# Nanobody design against a Spirochaetales helix-turn-helix domain protein

The target is a helix-turn-helix domain protein from Spirochaetales.

Target sequence: MSSVDIRKIFGENVKYYRKKSGMSQEQFAEKLEISPNHLSVIETGGKFVTYKLLERIVAAFDVMPAALFFTPGTASFDDTLQNKINSIIKEELETATLEISKRLAKL

Starting nanobody, numbered sequentially along the chain: QVQLQESGGGLVQAGGSLRLSCAVSGSSVRLLRYDWYRQAPGKQRELVASLFGKTITNYADSVKGRFTITRDNAKNTVYLQMNSLKPEDTAVYYCHADADPAFVPYGELDYWGQGTQVTVSS

A model of the two together, with the target as the first chain:
Amino acid sequence: MSSVDIRKIFGENVKYYRKKSGMSQEQFAEKLEISPNHLSVIETGGKFVTYKLLERIVAAFDVMPAALFFTPGTASFDDTLQNKINSIIKEELETATLEISKRLAKL
Amino acid sequence: QVQLQESGGGLVQAGGSLRLSCAVSGSSVRLLRYDWYRQAPGKQRELVASLFGKTITNYADSVKGRFTITRDNAKNTVYLQMNSLKPEDTAVYYCHADADPAFVPYGELDYWGQGTQVTVSS
Repeated sequence: MSSVDIRKIFGENVKYYRKKSGMSQEQFAEKLEISPNHLSVIETGGKFVTYKLLERIVAAFDVMPAALFFTPGTASFDDTLQNKINSIIKEELETATLEISKRLAKL
Repeated sequence: QVQLQESGGGLVQAGGSLRLSCAVSGSSVRLLRYDWYRQAPGKQRELVASLFGKTITNYADSVKGRFTITRDNAKNTVYLQMNSLKPEDTAVYYCHADADPAFVPYGELDYWGQGTQVTVSS
């Protein structure tokens, strides 16, 4: 029962959003008021965070807290088929969402 | 489906100012980052400014101190304030947005506007 490593999932998400924001570890650590070494350990899954640090991370990224624990279905070393499936699902969900919105507007 | 519509482009003299707007509509998707790109004739499209979340901004070196990206959540609109314009700022400017993959694991991850022309005369 070790198929889920919450610290690793969380750390990978923090790293993802930090890189997407364009901040270095040093810049983000300063924003969080922790050392760059502390942030590095968090991002590699070596340590977790207190709820107060979690709140600061959530506020800095402006994401829902749940986003930091999501494991994307597209994460795989050899998942070209999974990527294709994900693209197809994406197209179908967008089409369905639009159609539903059109039908609701007629009510 | 997210749609992005730019406006506010036009002709302006060097040293002047212009504010571009990008109206965001049709969203059932949480957007994570908003960008402005530009493309001059014969050149590659380049990132000009980005806004991640509410406060994290990045700018190309060529525009730092002159351009400011902001967002008005009430109007669902992203802006690019461009001051001290130079002829080299002449380009088609594109609005771009990235979706947060946590809420769109199988959906479109990025969206583009159609572009608005900015021409800076000397």

Nothing here was measured: every structure and every effect on binding is a model's prediction.

## Candidate 1: T55D

If T55D is tested, it should come out ahead of the starting design. The binder's T55, in CDR2, only grazes K31 on a target helix, whereas aspartate forms a salt bridge with that lysine. Placing a negative charge beside a positive one probably accounts for the gain. This candidate becomes the template, the best design so far and the one on which the next swap is made.

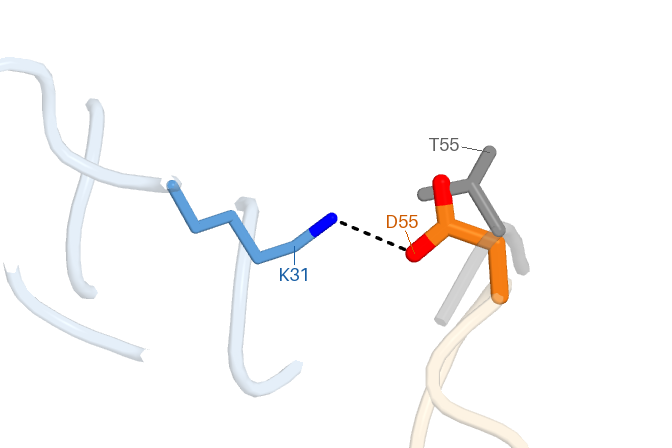
T55D beside the target's K31, with the old side chain in gray, the new one in orange and target residues in blue. Here and below, any dashes link polar atoms that lie close in one sampled model; the discussion ignores those that don't recur across predictions.

## Candidate 2: I56Y/F103M

Set against the template, I56Y/F103M is predicted to be far worse. In the template, I56 in CDR2 rests against the target's S21, M23 and K31, while F103 in CDR3 covers the target's M64 and A67. With both replaced, the binder cannot be placed reliably on the target. Tyrosine may be too bulky for the isoleucine's space, or flexible methionine may be a poor substitute for the ring, but the two effects cannot be separated. Neither swap is kept.

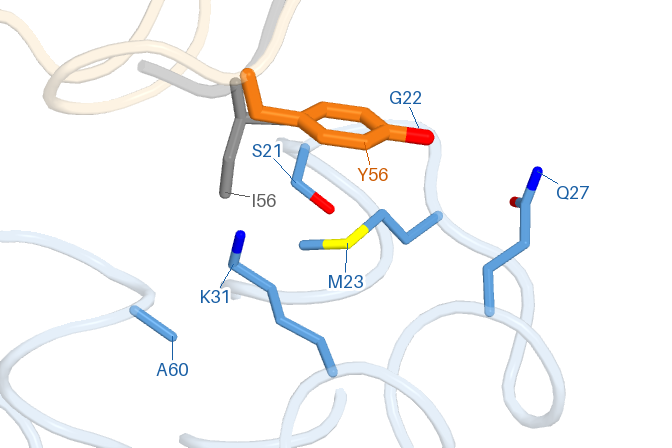
I56Y with the target's S21, M23, K31 and neighboring residues.

## Candidate 3: G53M

With G53M, binding is expected to fall far below that of the template. The binder's G53, in CDR2, just brushes the target's F61 and D62, and the methionine variant has no dependable bound arrangement. Glycine fits where a side chain cannot and allows backbone angles that other residues resist. Either property could matter here, so a faint contact need not mean spare room. G53 stays.

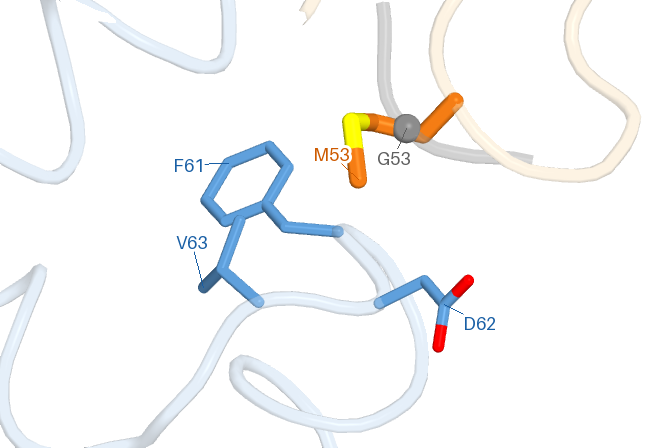
G53M near the target's F61, D62 and V63.

## Candidate 4: P101R

Predicted affinity after P101R stands above that of the template. The binder's P101, in CDR3, lies against the target's Y16. Arginine keeps that contact, reaches the target's F70 and forms a hydrogen bond with its N13. Its long carbon stem can lie along aromatic rings while its tip donates hydrogen bonds, which plausibly suits this mixed surface. The template now carries T55D/P101R.

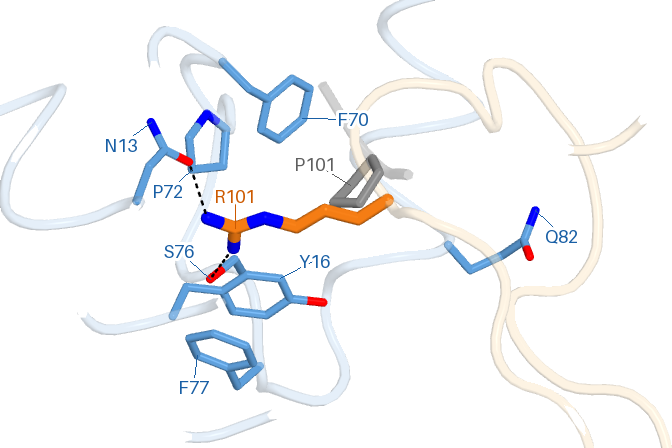
P101R among target residues including N13, Y16 and F70.

## Candidate 5: R33Q/Y106L

In a test, R33Q/Y106L should finish behind the template. The binder's R33, in CDR1, forms a hydrogen bond with the backbone of the target's K20, but the shorter glutamine only skims that residue. In CDR3, Y106 lightly touches the target's Q82 and N86, and leucine is similarly marginal beside Q82 and I89.

The binder's R30 gains a contact with the target's M64, without rescuing the result. The lost hydrogen bond is the likelier cause, though the pairing leaves that unproven. Both swaps are dropped.

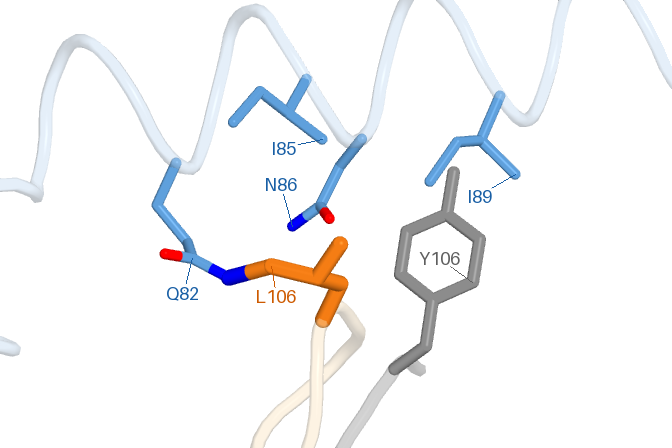
Y106L near the target's Q82, I85, N86 and I89.

## Candidate 6: R30D

Compared with the template, R30D is computed to be worse. The binder's R30, in CDR1, donates a hydrogen bond to the backbone of D62 in a target loop. Aspartate makes no lasting contact with the target. It is much shorter, cannot donate that bond and brings a negative charge toward an acidic residue, all of which could contribute. R30 is retained.

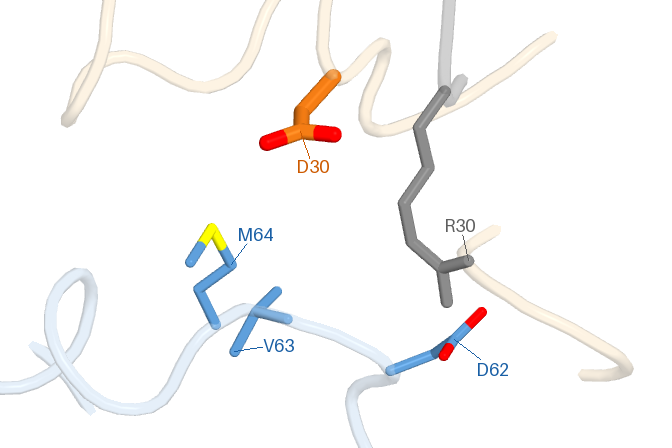
R30D beside the target's D62, V63 and M64.

## Candidate 7: D55Y

Once D55Y is introduced, binding is expected to decrease relative to the template. The salt bridge between the binder's D55 and the target's K31 disappears, and tyrosine finds no stable partner in its place. The neighboring binder residue, I56, also loses touch with K31. Since aspartate outperforms both threonine and tyrosine, charge seems more useful here than added surface. D55 remains.

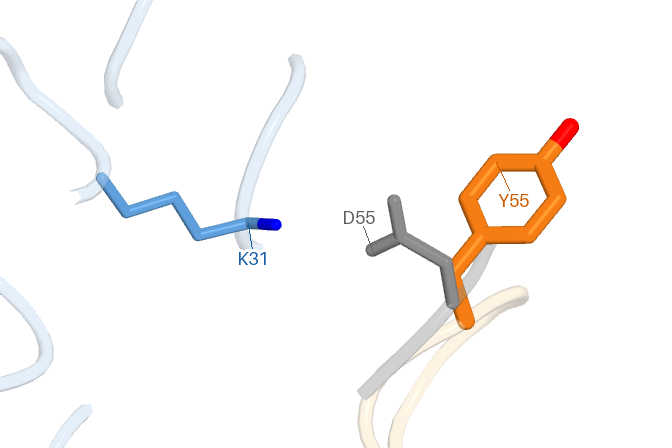
D55Y beside the target's K31.

## Candidate 8: F52I

Modelled affinity after F52I lies far below that of the template. The binder's F52, in CDR2, nestles among the target's Y17, K20, S21 and F61, all helical residues. With isoleucine, the prediction settles on no convincing complex. Both side chains are hydrophobic, so shape probably makes the difference: a broad, flat ring can span a patch that a short, branched chain cannot. The template keeps F52.

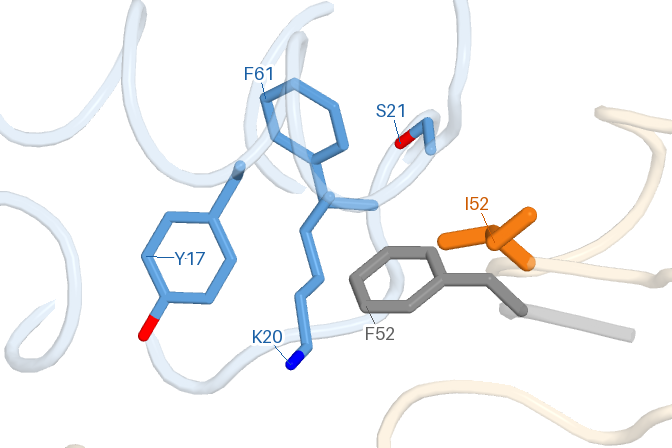
F52I with the target's Y17, K20, S21 and F61.

## Candidate 9: I56L

If I56L is tested, it should trail the template. Leucine keeps the isoleucine's contacts with the target's M23 and K31 but loses S21, and the salt bridge from the binder's D55 to K31 goes too. Elsewhere, the binder's K54 gains a backbone hydrogen bond with the target's D62, and R101 reaches the target's P72, but these evidently do not compensate.

Leucine and isoleucine are isomers that branch at different carbons, which suggests that the exact shape matters at this site. I56 stays.

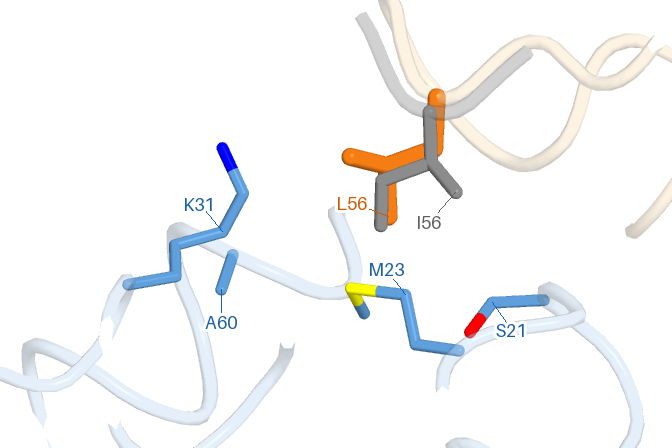
I56L with the target's S21, M23, K31 and A60.

## Candidate 10: R101F

Relative to the template, R101F is predicted to be much worse. The binder's R101 bonds to the target's N13 and lies against Y16 and F70. With phenylalanine, the binder sits differently, and the new ring meets the target's L93 instead.

An aromatic residue might seem a natural partner for Y16 and F70, but it cannot supply the hydrogen bond. Proline also lacks that bond and still occupies the site, so the ring's rigid bulk may be a further problem. R101 is kept.

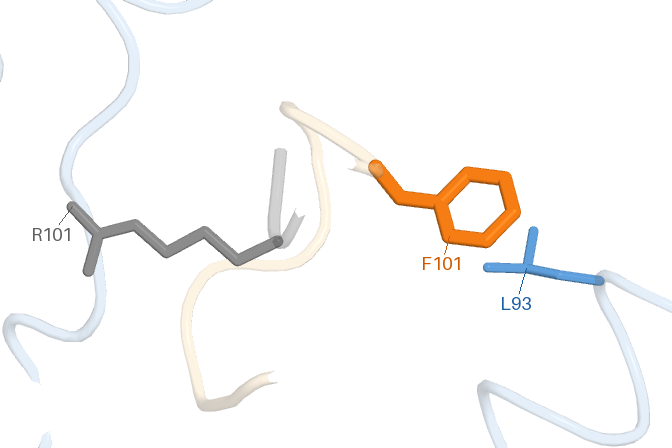
R101F and the target's L93, with the old binder laid onto the new pose.

## Candidate 11: D98E/F103L

With D98E/F103L, binding is expected to increase over the template. Both positions are in CDR3. The binder's D98 already forms a salt bridge with the target's K20, and glutamate, one carbon longer, keeps it while also lying against the lysine. L103 holds the phenylalanine's contact with the target's M64 but gives up A67.

Changes appear further away as well: the binder's R30 gains a salt bridge with the target's D62, while D55 loses its bridge to the target's K31. The closer fit around K20 may help, but neither swap can be credited alone. Both are carried forward, making the template T55D/D98E/P101R/F103L.

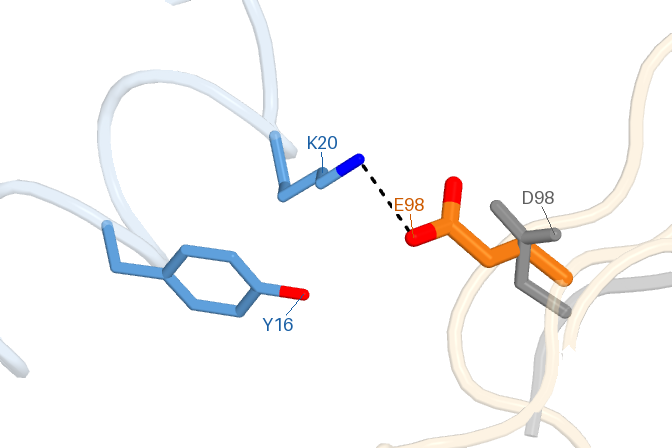
D98E beside the target's Y16 and K20.

## Candidate 12: R30K/L109R

Predicted affinity after R30K/L109R is about level with that of the template. By now the binder's R30 leans against the target's D62, bonds to its backbone and forms a salt bridge with it. Lysine preserves only the salt bridge. Position 109, in the binder's CDR3, has no persistent target contact as either leucine or arginine.

Together with R30D, this suggests that positive charge is the main need at position 30, although the second swap could mask a difference. The template is unchanged.

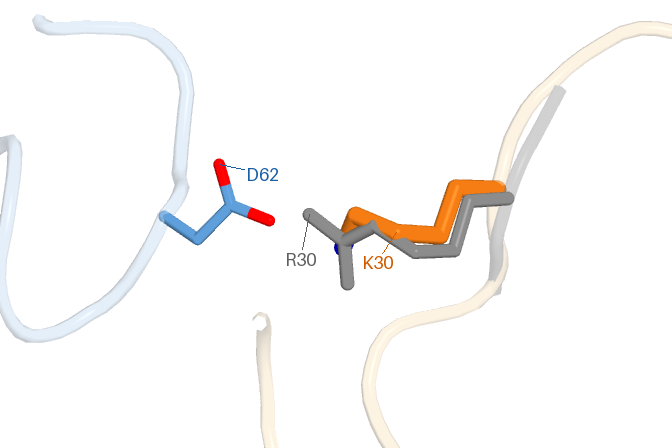
R30K beside the target's D62.

## Candidate 13: A102K

Put to the test, A102K should come out far behind the template. The binder's A102, in CDR3, tucks against the target's A67 and F70. Lysine instead bonds to the target's N13 and lies along Y16 and Y17, and the binder shifts on the target.

The binder's D55 regains its bridge to the target's K31, and L103 meets the target's F70. However, R101 loses its bond to N13, E98 no longer lies against the target's K20, and K54 leaves the target's D62. A long, charged side chain probably cannot fit alanine's small nonpolar site, so its new contacts come at the expense of existing ones. A102 stays.

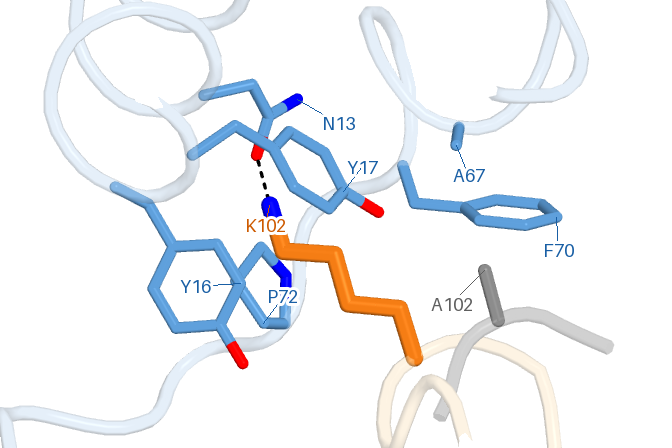
A102K with target residues including N13, Y16, Y17, A67 and F70, the old binder laid onto the new pose.

## Candidate 14: R30W/Y106R

Against the template, R30W/Y106R is computed to be worse. Tryptophan gives up all of the binder R30's interactions with the target's D62 and merely brushes the target's I89. The binder's Y106 only grazes the target's Q82 and I85, and arginine there holds no consistent contact. The decline fits a need for positive charge at position 30, though Y106R may share the blame. Neither swap is adopted.

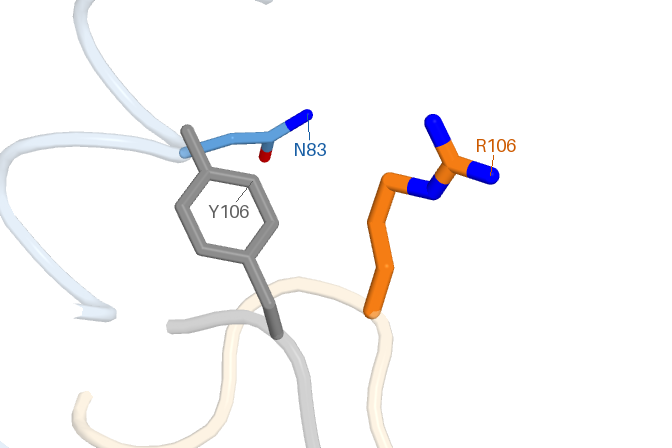
Y106R near the target's N83, with the old binder laid onto the new pose.

## Candidate 15: D100S/R101G

Once D100S/R101G is made, binding is expected to drop sharply from that of the template. In CDR3, D100 rests against the target's Y17 and forms a hydrogen bond with it, while R101 engages the target's N13, Y16 and F70. The variant yields no trustworthy binding arrangement. Shortening both side chains probably strips away much of the loop's grip, and glycine may also loosen its backbone, but each swap's share is unknown. Both are discarded.

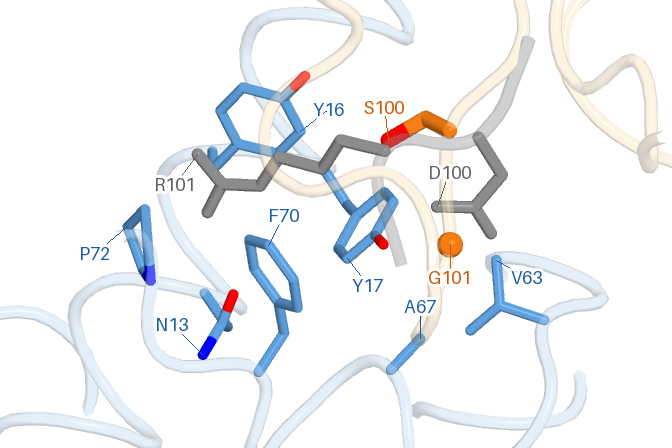
D100S/R101G near target residues including N13, Y16, Y17 and F70, with the variant laid onto the earlier design's pose.

## Candidate 16: I56L

Modelled affinity after I56L, now made on the template containing D98E/F103L, stands below that of the template. Leucine again keeps the target's M23 and K31 and loses S21. This template already lacks the salt bridge from the binder's D55, so losing that bridge cannot explain the decline this time. The missing S21 contact is common to both attempts and is the more likely cause. I56 is retained.

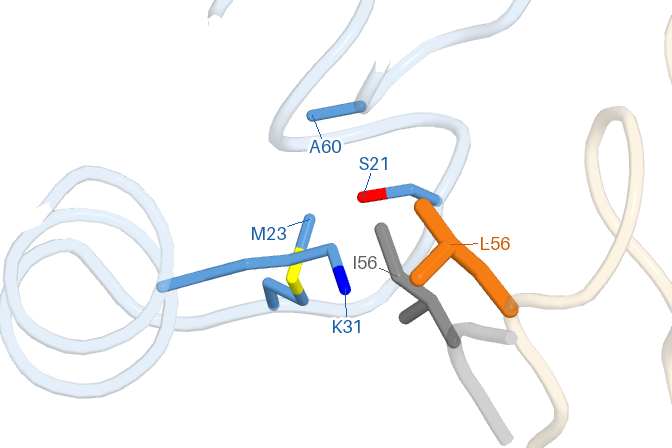
I56L with the target's S21, M23, K31 and A60.

## The resulting design

The best design overall is candidate 11, carrying T55D/D98E/P101R/F103L. It is predicted to bind far better than the starting nanobody, with moderate confidence in the modelled interface.

Final sequence: QVQLQESGGGLVQAGGSLRLSCAVSGSSVRLLRYDWYRQAPGKQRELVASLFGKDITNYADSVKGRFTITRDNAKNTVYLQMNSLKPEDTAVYYCHAEADRALVPYGELDYWGQGTQVTVSS

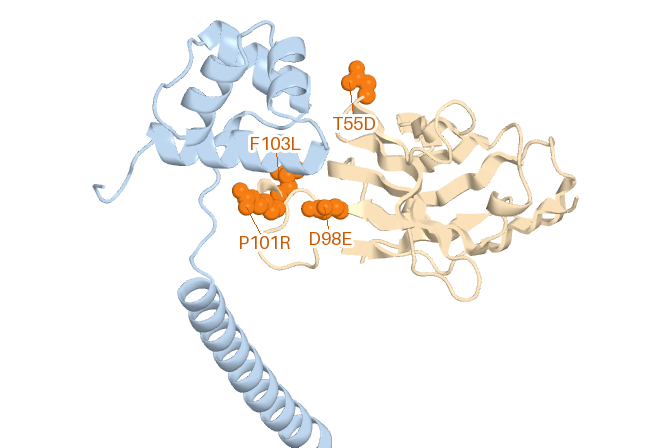
The whole final complex, with the target in pale blue, the binder in pale orange and the side chains that differ from the start as orange spheres.

## What this target wants from a binder

The predictions favor a close fit to the target's helical face from N13 to S21 and to the nearby residues from F61 to F70. In CDR2, that means an aromatic F52 against the target's Y17, K20, S21 and F61, glycine at 53, and isoleucine at 56 to reach S21, M23 and K31. Aspartate is favored at binder position 55, although its salt bridge with K31 is absent from the final model.

In CDR3, the predictions favor arginine at 101 for the target's N13, Y16 and F70, and a small alanine at 102 for A67 and F70. The best design also has acidic residues at 98 and 100, facing the target's K20 and Y17, and leucine at 103 against M64, though none of these was varied alone. In CDR1, a positive residue at 30 suits the target's D62, and R33 appears worth keeping for its bond to the K20 backbone.

The predictions argue against enlarging binder positions 53 or 102, replacing the ring at 52 with isoleucine, or putting leucine at 56. They also disfavor aromatic residues at 55 or 101, an acid at 30, and shortening 100 and 101 together. Swaps at the marginal positions 106 and 109, made only alongside others, show no benefit.